# Antibody side chains against a Blastocystis ubiquitin-like domain

The target is a ubiquitin-like domain-containing protein from Blastocystis.

Target sequence: MHITAKYFDNVYEFDVEPSDWLLSLKKKISAVTHLATDEVQIMIGDKILHLEKKLSYYGIEEGTELYVFKKKTV

Starting antibody Fv, numbered sequentially along each chain: VH: EVKLQESGPSLVKPSQTLSLTCSVTGDSGKYFEISWIRQFPGNRLEYMGFVGYDDDPYYNPSLKSRISITRDTSKNQYYLDLNSVTTEDTAVYYCANLAKSYWGQGTTVTVSS VL: DIELTQSPATLSVTPGNSVSISCRASQSSNLDDYVIVVFWYQQKSHESPRLLIKYDSILESGIPSRFSGSGSGTDFTLSINSVETEDLAVYFCQQALDDIRTFGGGTKLEIK

In silico complex, binder last:
């Protein structure tokens, strides 16, 4: 399935499966945004996505728009 | 087009259980979730909780022991139960999908003897 | 636990003038590095809330461009440039840190 992730004015596209882990998607986002994996905050609607869940847990489906924020690492 | 409609009693006596239904029509999809939000006299909004894909609800800690949010996937209906109500539970109750910004029209519930 | 403080509670404006509404988040967790993100809603009389601004500054589809959002950290602003009479409403900010959502107390915009 085809999804997008927006970081500031940049839109990145991904081909993913509902059975994929959020950690896998988080690593893909880390690679294209050049953020460290632990700096990546991913949101769908008003939810923050956690790495220990599958994409299907959050209802990620064809055409889902995700939003990316940079966390401060302590 | 997805539509949300709240239904239930408009008057509930103190100490009773408030029970509301959110009926979802249209193509909502497998991963659809419903949040319950209430609005008190004076406009204040309170997020109550949600239930979604895995039937594992999340509750606002302020309501934790009084609230139950469930669903029936065969009817595409979502339910709110709020136990031991007081007059402070008088509000307009909304169901919503916040991710897609679908809101019901709200239902007014008055708690009064 | 994040509290959102909106100001002012009531705002009165002549059509054509611009206004700003403030939303300030109190930080309740000192080990939580999540970025606070704010959504802005408009609620007209006898209607359900309508989403205006998502993720601090992104205009929702179909919302007039006179609405804008700004801010970061704990301070967020909704701006209405050249207010119109149809903008008479109550405005709410909302945040969702983890699974807990909180709303601001609302700002009533009145038209002179």

All structures and binding effects described here come from computation rather than experiment.

## Heavy-chain Lys100Asn, light-chain Phe39Gly

Heavy-chain Lys100Asn with light-chain Phe39Gly reduces predicted binding. In CDR-H3, neutral asparagine gives up the lysine's salt bridge to target Glu61. In CDR-L1, glycine has no side chain to replace the ring that rests against target Asp46. Either loss could be responsible, and the starting design remains the baseline.

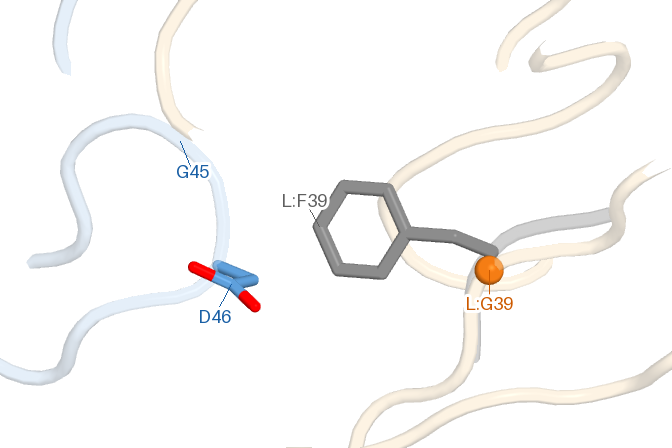
Light-chain Phe39Gly near target Gly45 and Asp46, with the old side chain gray, the new one orange and target residues blue. Here and below, any dashes link polar atoms that lie close in one sampled model; a bond that most other predictions lack is treated as absent in the text.

## Light-chain Phe39Gln/Tyr55Pro

With light-chain Phe39Gln/Tyr55Pro, predicted affinity falls sharply. Tyr55, in CDR-L2, lies against target Met43, Gly45, Tyr67 and Phe69 and hydrogen-bonds to the Gly45 backbone. Proline lacks that reach and constrains the loop, while glutamine removes the ring beside target Asp46. The model cannot place this variant reliably, so its contacts are unknown.

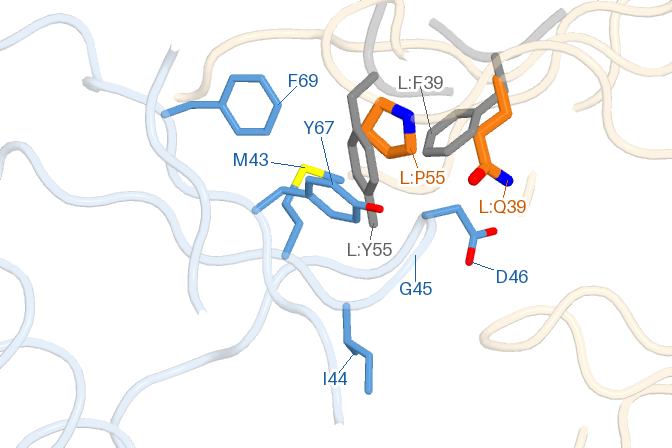
Light-chain Phe39Gln/Tyr55Pro with target Met43, Gly45, Asp46, Tyr67 and Phe69.

## Heavy-chain Phe50Tyr, light-chain Tyr55Phe

Heavy-chain Phe50Tyr plus light-chain Tyr55Phe comes out behind in the prediction. Phe55 preserves the tyrosine's packing but, without a hydroxyl, loses the bond to target Gly45. Tyr50, in CDR-H2, only grazes target Lys47, where phenylalanine packs properly. Either small change may account for the cost.

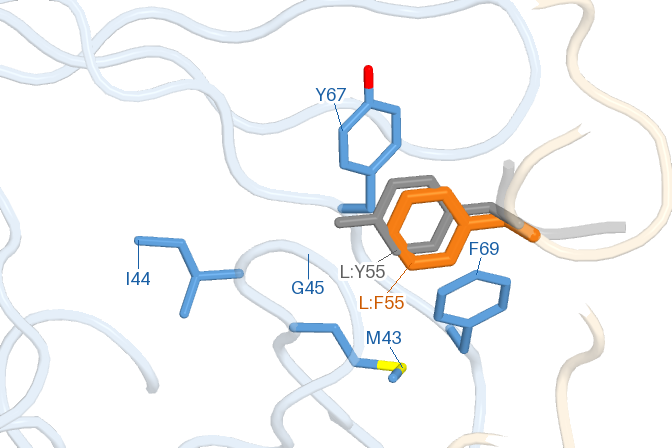
Light-chain Tyr55Phe with target Met43, Gly45, Tyr67 and Phe69.

## Heavy-chain Ala99Leu/Lys100Leu, light-chain Tyr55His

Combining heavy-chain Ala99Leu/Lys100Leu with light-chain Tyr55His makes the antibody less likely to bind, by the model. His55 keeps both the packing and the hydrogen bond, Leu99 settles against target Ile44 and Gly45, and CDR-L3 gains polar contacts with target Lys47 and His50. The salt bridge to target Glu61 disappears, but the contacts do not clearly explain the decline.

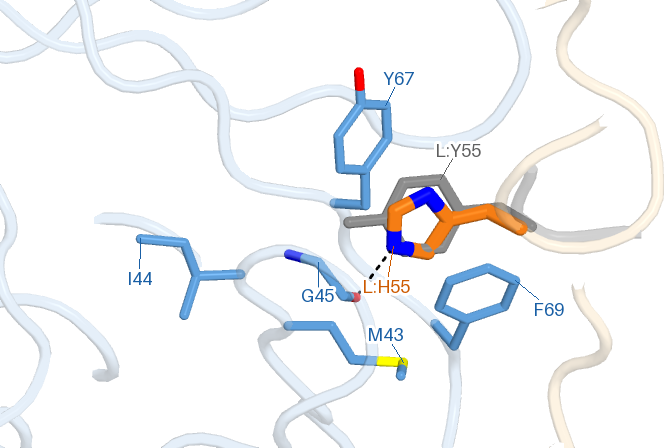
Light-chain Tyr55His with target Met43, Gly45, Tyr67 and Phe69.

## Light-chain Tyr55Ile/Leu97Tyr

Predicted binding is reduced by light-chain Tyr55Ile/Leu97Tyr. Isoleucine still meets target Tyr67 and Phe69 but loses Met43 and Gly45, hydrogen bond included, which suggests that a short, branched side chain cannot span this patch. Tyr97, in CDR-L3, merely brushes target Ile48, as leucine does. A new bond from light-chain Asp98 to target His50 does not compensate.

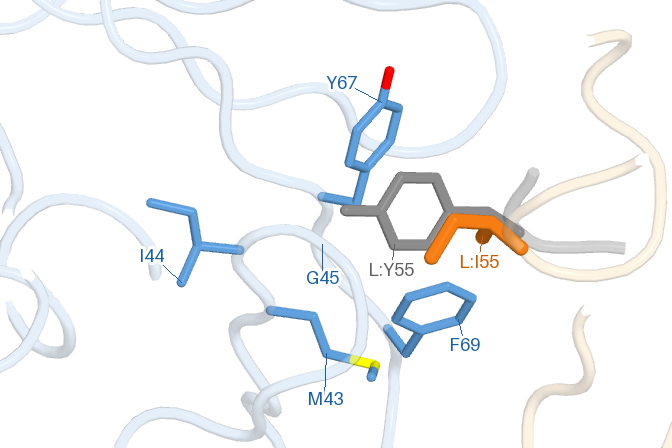
Light-chain Tyr55Ile with target Met43, Gly45, Tyr67 and Phe69.

## Heavy-chain Tyr31Phe

Heavy-chain Tyr31Phe leaves predicted binding essentially unchanged. The CDR-H1 tyrosine lies against target Ser56 and Gly59, whereas phenylalanine finds no lasting partner. Light-chain Asp98 meanwhile bonds to target His50. The tyrosine's contacts may be worth little, or that gain may offset them. The baseline keeps Tyr31.

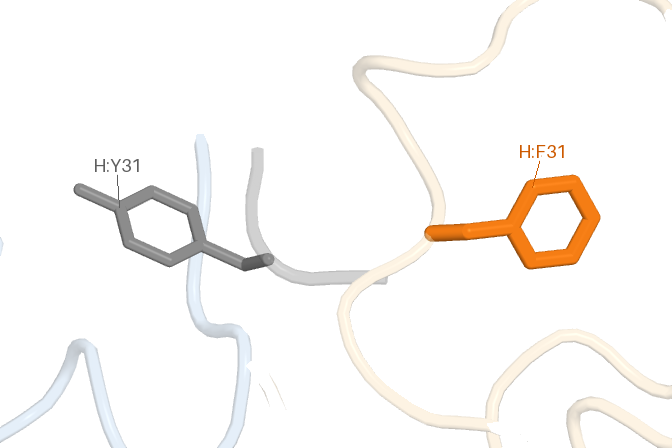
Heavy-chain Tyr31Phe, with the old binder laid onto the new pose and no target residue near enough to draw.

## Light-chain Arg101His

The swap light-chain Arg101His finishes about level in the prediction. In CDR-L3, histidine replaces the salt bridge to target Asp46 with a hydrogen bond and keeps the packing. Elsewhere, heavy-chain contacts form with target Pro18, Lys53 and Tyr57, while light-chain Tyr55 stops packing on target Gly45. A full positive charge seems dispensable here, although the baseline retains arginine.

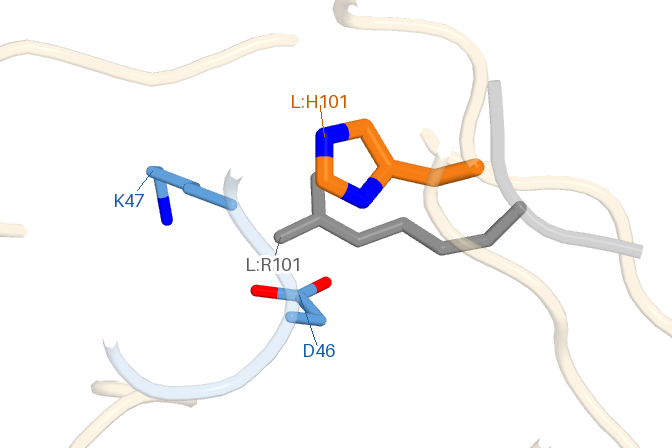
Light-chain Arg101His beside target Asp46 and Lys47.

## Heavy-chain Leu98Phe, light-chain Phe39Lys/Leu97Phe

When heavy-chain Leu98Phe joins light-chain Phe39Lys/Leu97Phe, predicted affinity falls. Phe98 stays marginal to target Asp46, and Phe97 gains packing on target Ile48. Lys39 lies against Asp46 but forms no salt bridge. Enclosing a charge without pairing it is generally costly, which is one possible explanation.

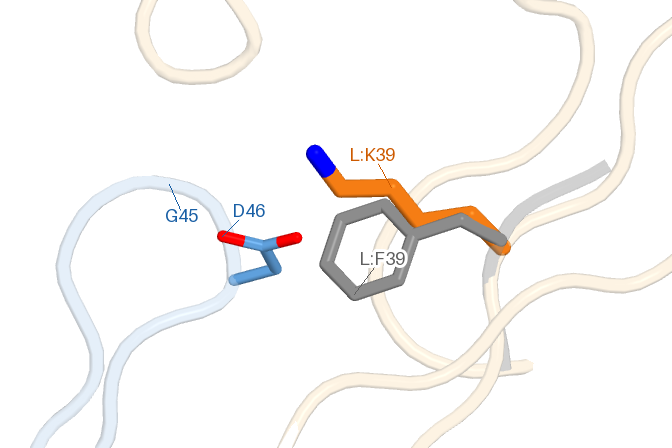
Light-chain Phe39Lys near target Gly45 and Asp46.

## Heavy-chain Tyr53Gly, light-chain Tyr34Arg

Heavy-chain Tyr53Gly together with light-chain Tyr34Arg gives reduced predicted binding. Glycine abandons the CDR-H2 contact with target Ser56. In CDR-L1, Tyr34 packs against target Ile48, His50 and Lys71 and hydrogen-bonds to His50, whereas arginine only skims target Gln41. A flexible cation is probably a poor substitute for a ring so near a lysine.

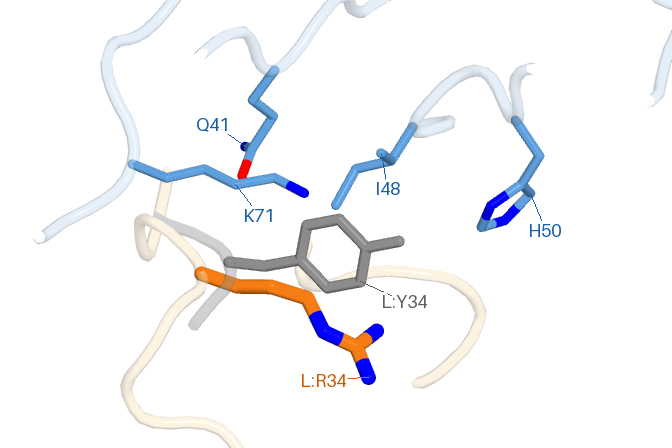
Light-chain Tyr34Arg with target Gln41, Ile48, His50 and Lys71.

## Heavy-chain Leu98Lys, light-chain Val35Leu/Phe39Leu

The variant carrying heavy-chain Leu98Lys and light-chain Val35Leu/Phe39Leu is less likely to bind, by the model. Lys98 reaches target Ile44 and the backbone of Tyr58 and Gly59, and heavy-chain Lys100 pairs with target Asp46. CDR-L1, however, loosens: Leu35 keeps its backbone bond to target Gln41 but leaves Phe69, Leu39 leaves Asp46, and Val37 leaves Met43. The lost packing plausibly outweighs the gains.

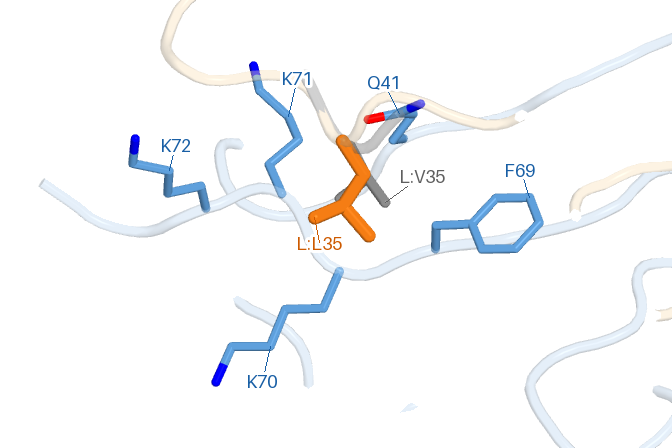
Light-chain Val35Leu with target Gln41, Phe69 and Lys70 to Lys72.

## Heavy-chain Tyr31Arg/Lys100Trp, light-chain Arg101Asn

After heavy-chain Tyr31Arg/Lys100Trp and light-chain Arg101Asn, predicted binding is roughly unchanged. Arg31 and Trp100 hold no stable contacts, Asn101 hardly meets target Asp46, and light-chain Gln94 loses its bond to that residue. The contacts do not explain this tolerance. It does suggest that the missing Glu61 salt bridge alone is an incomplete explanation for the earlier declines. The baseline is still the starting design.

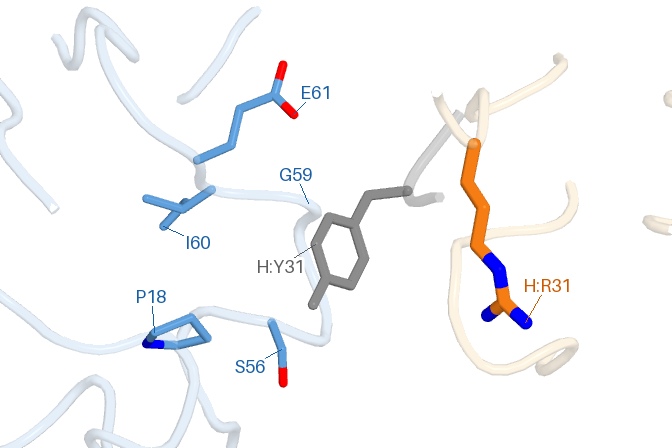
Heavy-chain Tyr31Arg with target Pro18, Ser56, Gly59, Ile60 and Glu61.

## Heavy-chain Glu33Trp, light-chain Ala96Lys

Heavy-chain Glu33Trp paired with light-chain Ala96Lys comes out far behind in the prediction. Glu33, in CDR-H1, forms a salt bridge with target Lys47, and Ala96, in CDR-L3, sits against target Asp46. Tryptophan removes the charge pairing, and both replacements may crowd this target loop. No trustworthy bound structure emerges to test either explanation.

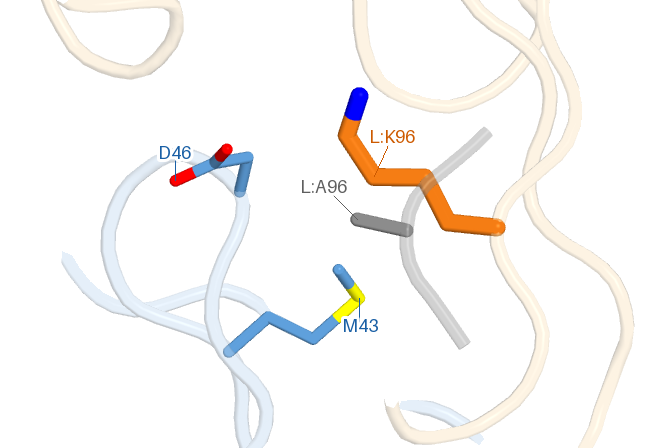
Light-chain Ala96Lys with target Met43 and Asp46.

## Heavy-chain Asp56Glu/Ala99Val

With heavy-chain Asp56Glu/Ala99Val, predicted binding is improved. Ala99 scarcely reaches target Gly45, while valine packs against target Ile44 and Lys47. Position 56, in CDR-H2, has no persistent contact before or after. Added nonpolar packing is the likelier cause, although the swaps are not separated and Leu99 also added packing in a variant that fell behind. Both swaps enter the baseline.

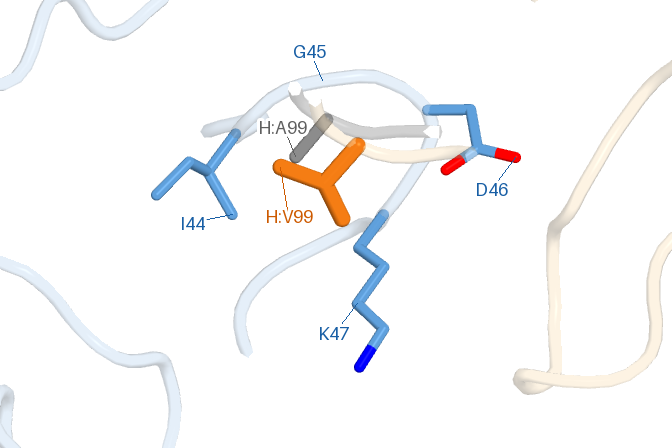
Heavy-chain Ala99Val beside target Ile44, Gly45, Asp46 and Lys47.

## Heavy-chain Asp54Leu, light-chain Ala96Ser/Asp98Tyr

Adding heavy-chain Asp54Leu and light-chain Ala96Ser/Asp98Tyr makes predicted affinity rise. Leucine offers a nonpolar surface to target Tyr57, which the aspartate only grazes in this baseline. Ser96 stays against target Asp46 and adds a hydrogen bond to its backbone, while Tyr98 has no settled partner. Heavy-chain Tyr53 loses its packing on target Ser56, and light-chain Arg101 its packing on Asp46. All three swaps are carried forward, with the credit unresolved.

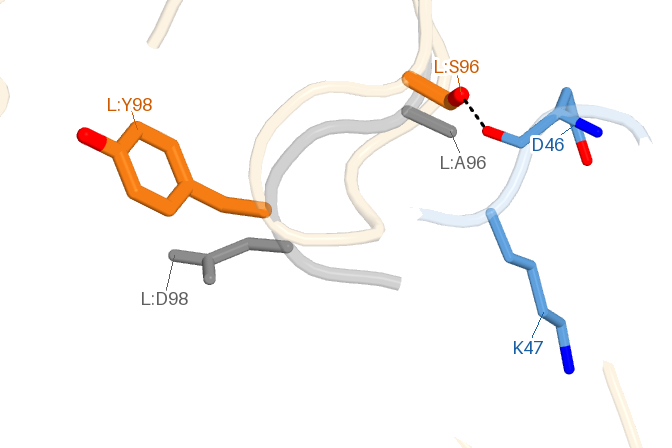
Light-chain Ala96Ser/Asp98Tyr with target Asp46 and Lys47.

## Light-chain Tyr34Asp

Light-chain Tyr34Asp alone reduces predicted binding. Aspartate keeps contact with target Ile48 and forms a salt bridge with Lys71, but surrenders Gln41 and His50. Neighboring light-chain Asp33 also loses its backbone bond to target Lys72. As the arginine variant hinted, this site seems to prefer a broad ring to either charge, so Tyr34 stays.

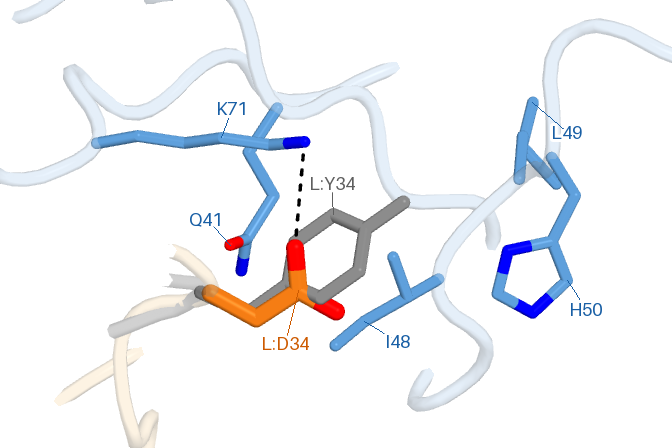
Light-chain Tyr34Asp with target Gln41, Ile48, His50 and Lys71.

## Heavy-chain Gly52Asn

Heavy-chain Gly52Asn comes out ahead in the prediction. The asparagine itself only brushes target Tyr57, but its CDR-H2 neighbors Glu56 and Tyr58 now hydrogen-bond to that residue, and heavy-chain Tyr31 packs on target Ser56. Light-chain Tyr34 loses its bond to target His50. The benefit appears indirect, perhaps because replacing flexible glycine steadies the loop. Asn52 joins the baseline.

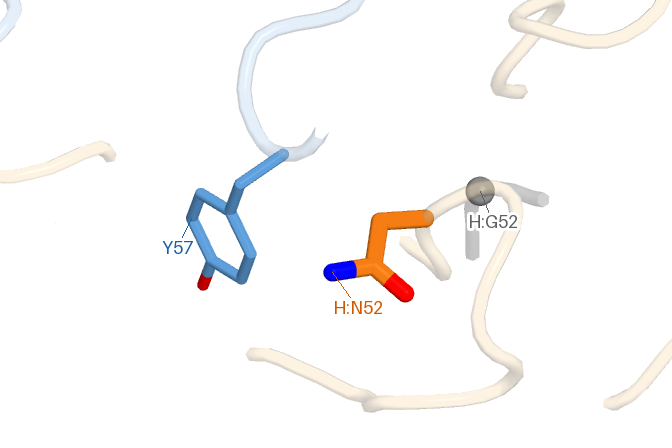
Heavy-chain Gly52Asn near target Tyr57.

## Light-chain Asp32Ser/Tyr34Asp/Arg101Ser

Under light-chain Asp32Ser/Tyr34Asp/Arg101Ser, predicted affinity falls steeply. Ser32 loses the backbone bond to target Lys71, and Asp34 again trades broad packing for a salt bridge. Light-chain Asp33 also pairs with Lys71 but releases target Lys72, and light-chain Val35 leaves Lys71. Ser101 holds target Asp46 by a hydrogen bond instead of a salt bridge. Since other swaps at 101 are tolerated, disruption of CDR-L1 is the more plausible cause.

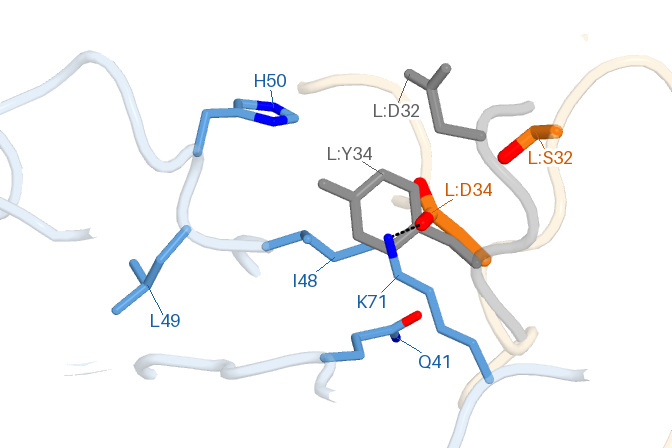
Light-chain Asp32Ser/Tyr34Asp with target Gln41, Ile48, His50 and Lys71.

## The resulting design

The best design carries heavy-chain Gly52Asn/Asp54Leu/Asp56Glu/Ala99Val and light-chain Ala96Ser/Asp98Tyr. Its predicted binding is greatly improved over the start, and its interface is modelled with confidence.

Final sequence: VH: EVKLQESGPSLVKPSQTLSLTCSVTGDSGKYFEISWIRQFPGNRLEYMGFVNYLDEPYYNPSLKSRISITRDTSKNQYYLDLNSVTTEDTAVYYCANLVKSYWGQGTTVTVSS VL: DIELTQSPATLSVTPGNSVSISCRASQSSNLDDYVIVVFWYQQKSHESPRLLIKYDSILESGIPSRFSGSGSGTDFTLSINSVETEDLAVYFCQQSLYDIRTFGGGTKLEIK

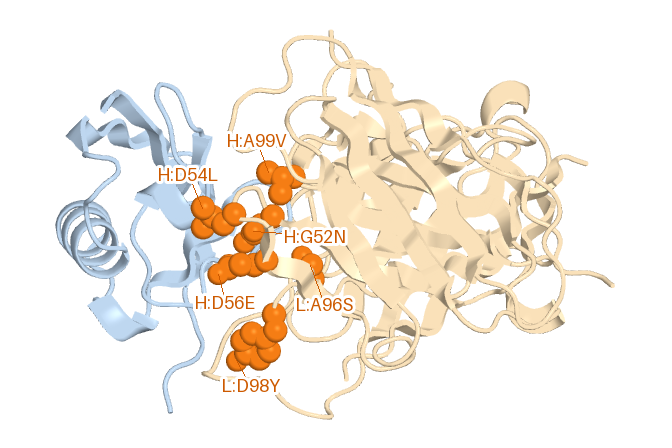
The final complex, with the target pale blue, the binder pale orange and side chains that differ from the start as orange spheres.

## What this target wants from a binder

The predictions favor aromatic and nonpolar cover for target Met43, Gly45, Tyr67 and Phe69, supplied by light-chain Tyr55, Phe39, Val35, Val37 and Ile58. Every variant replacing Tyr55 or Phe39 falls behind, though always with other swaps present. Light-chain Tyr34 suits the surface around target Ile48, His50 and Lys71, while its neighbors make backbone bonds to target Gln41, Lys71 and Lys72.

Around target Asp46, the model favors hydrogen-bond donors: light-chain Gln94, a small Ser96 and the more replaceable Arg101. Target Lys47 is matched by acidic heavy-chain Glu33, with compact Val99 packing against it and Ile44. Target Tyr57 is best served by nonpolar heavy-chain Leu54 and hydrogen bonds from heavy-chain Glu56 and Tyr58, supported by Asn52. Heavy-chain Tyr31 and Lys100 appear less demanding.

The predictions argue against proline at light-chain 55, bulky replacements at heavy-chain 33 and light-chain 96 together, and giving up CDR-L1 packing and backbone bonds in exchange for salt bridges.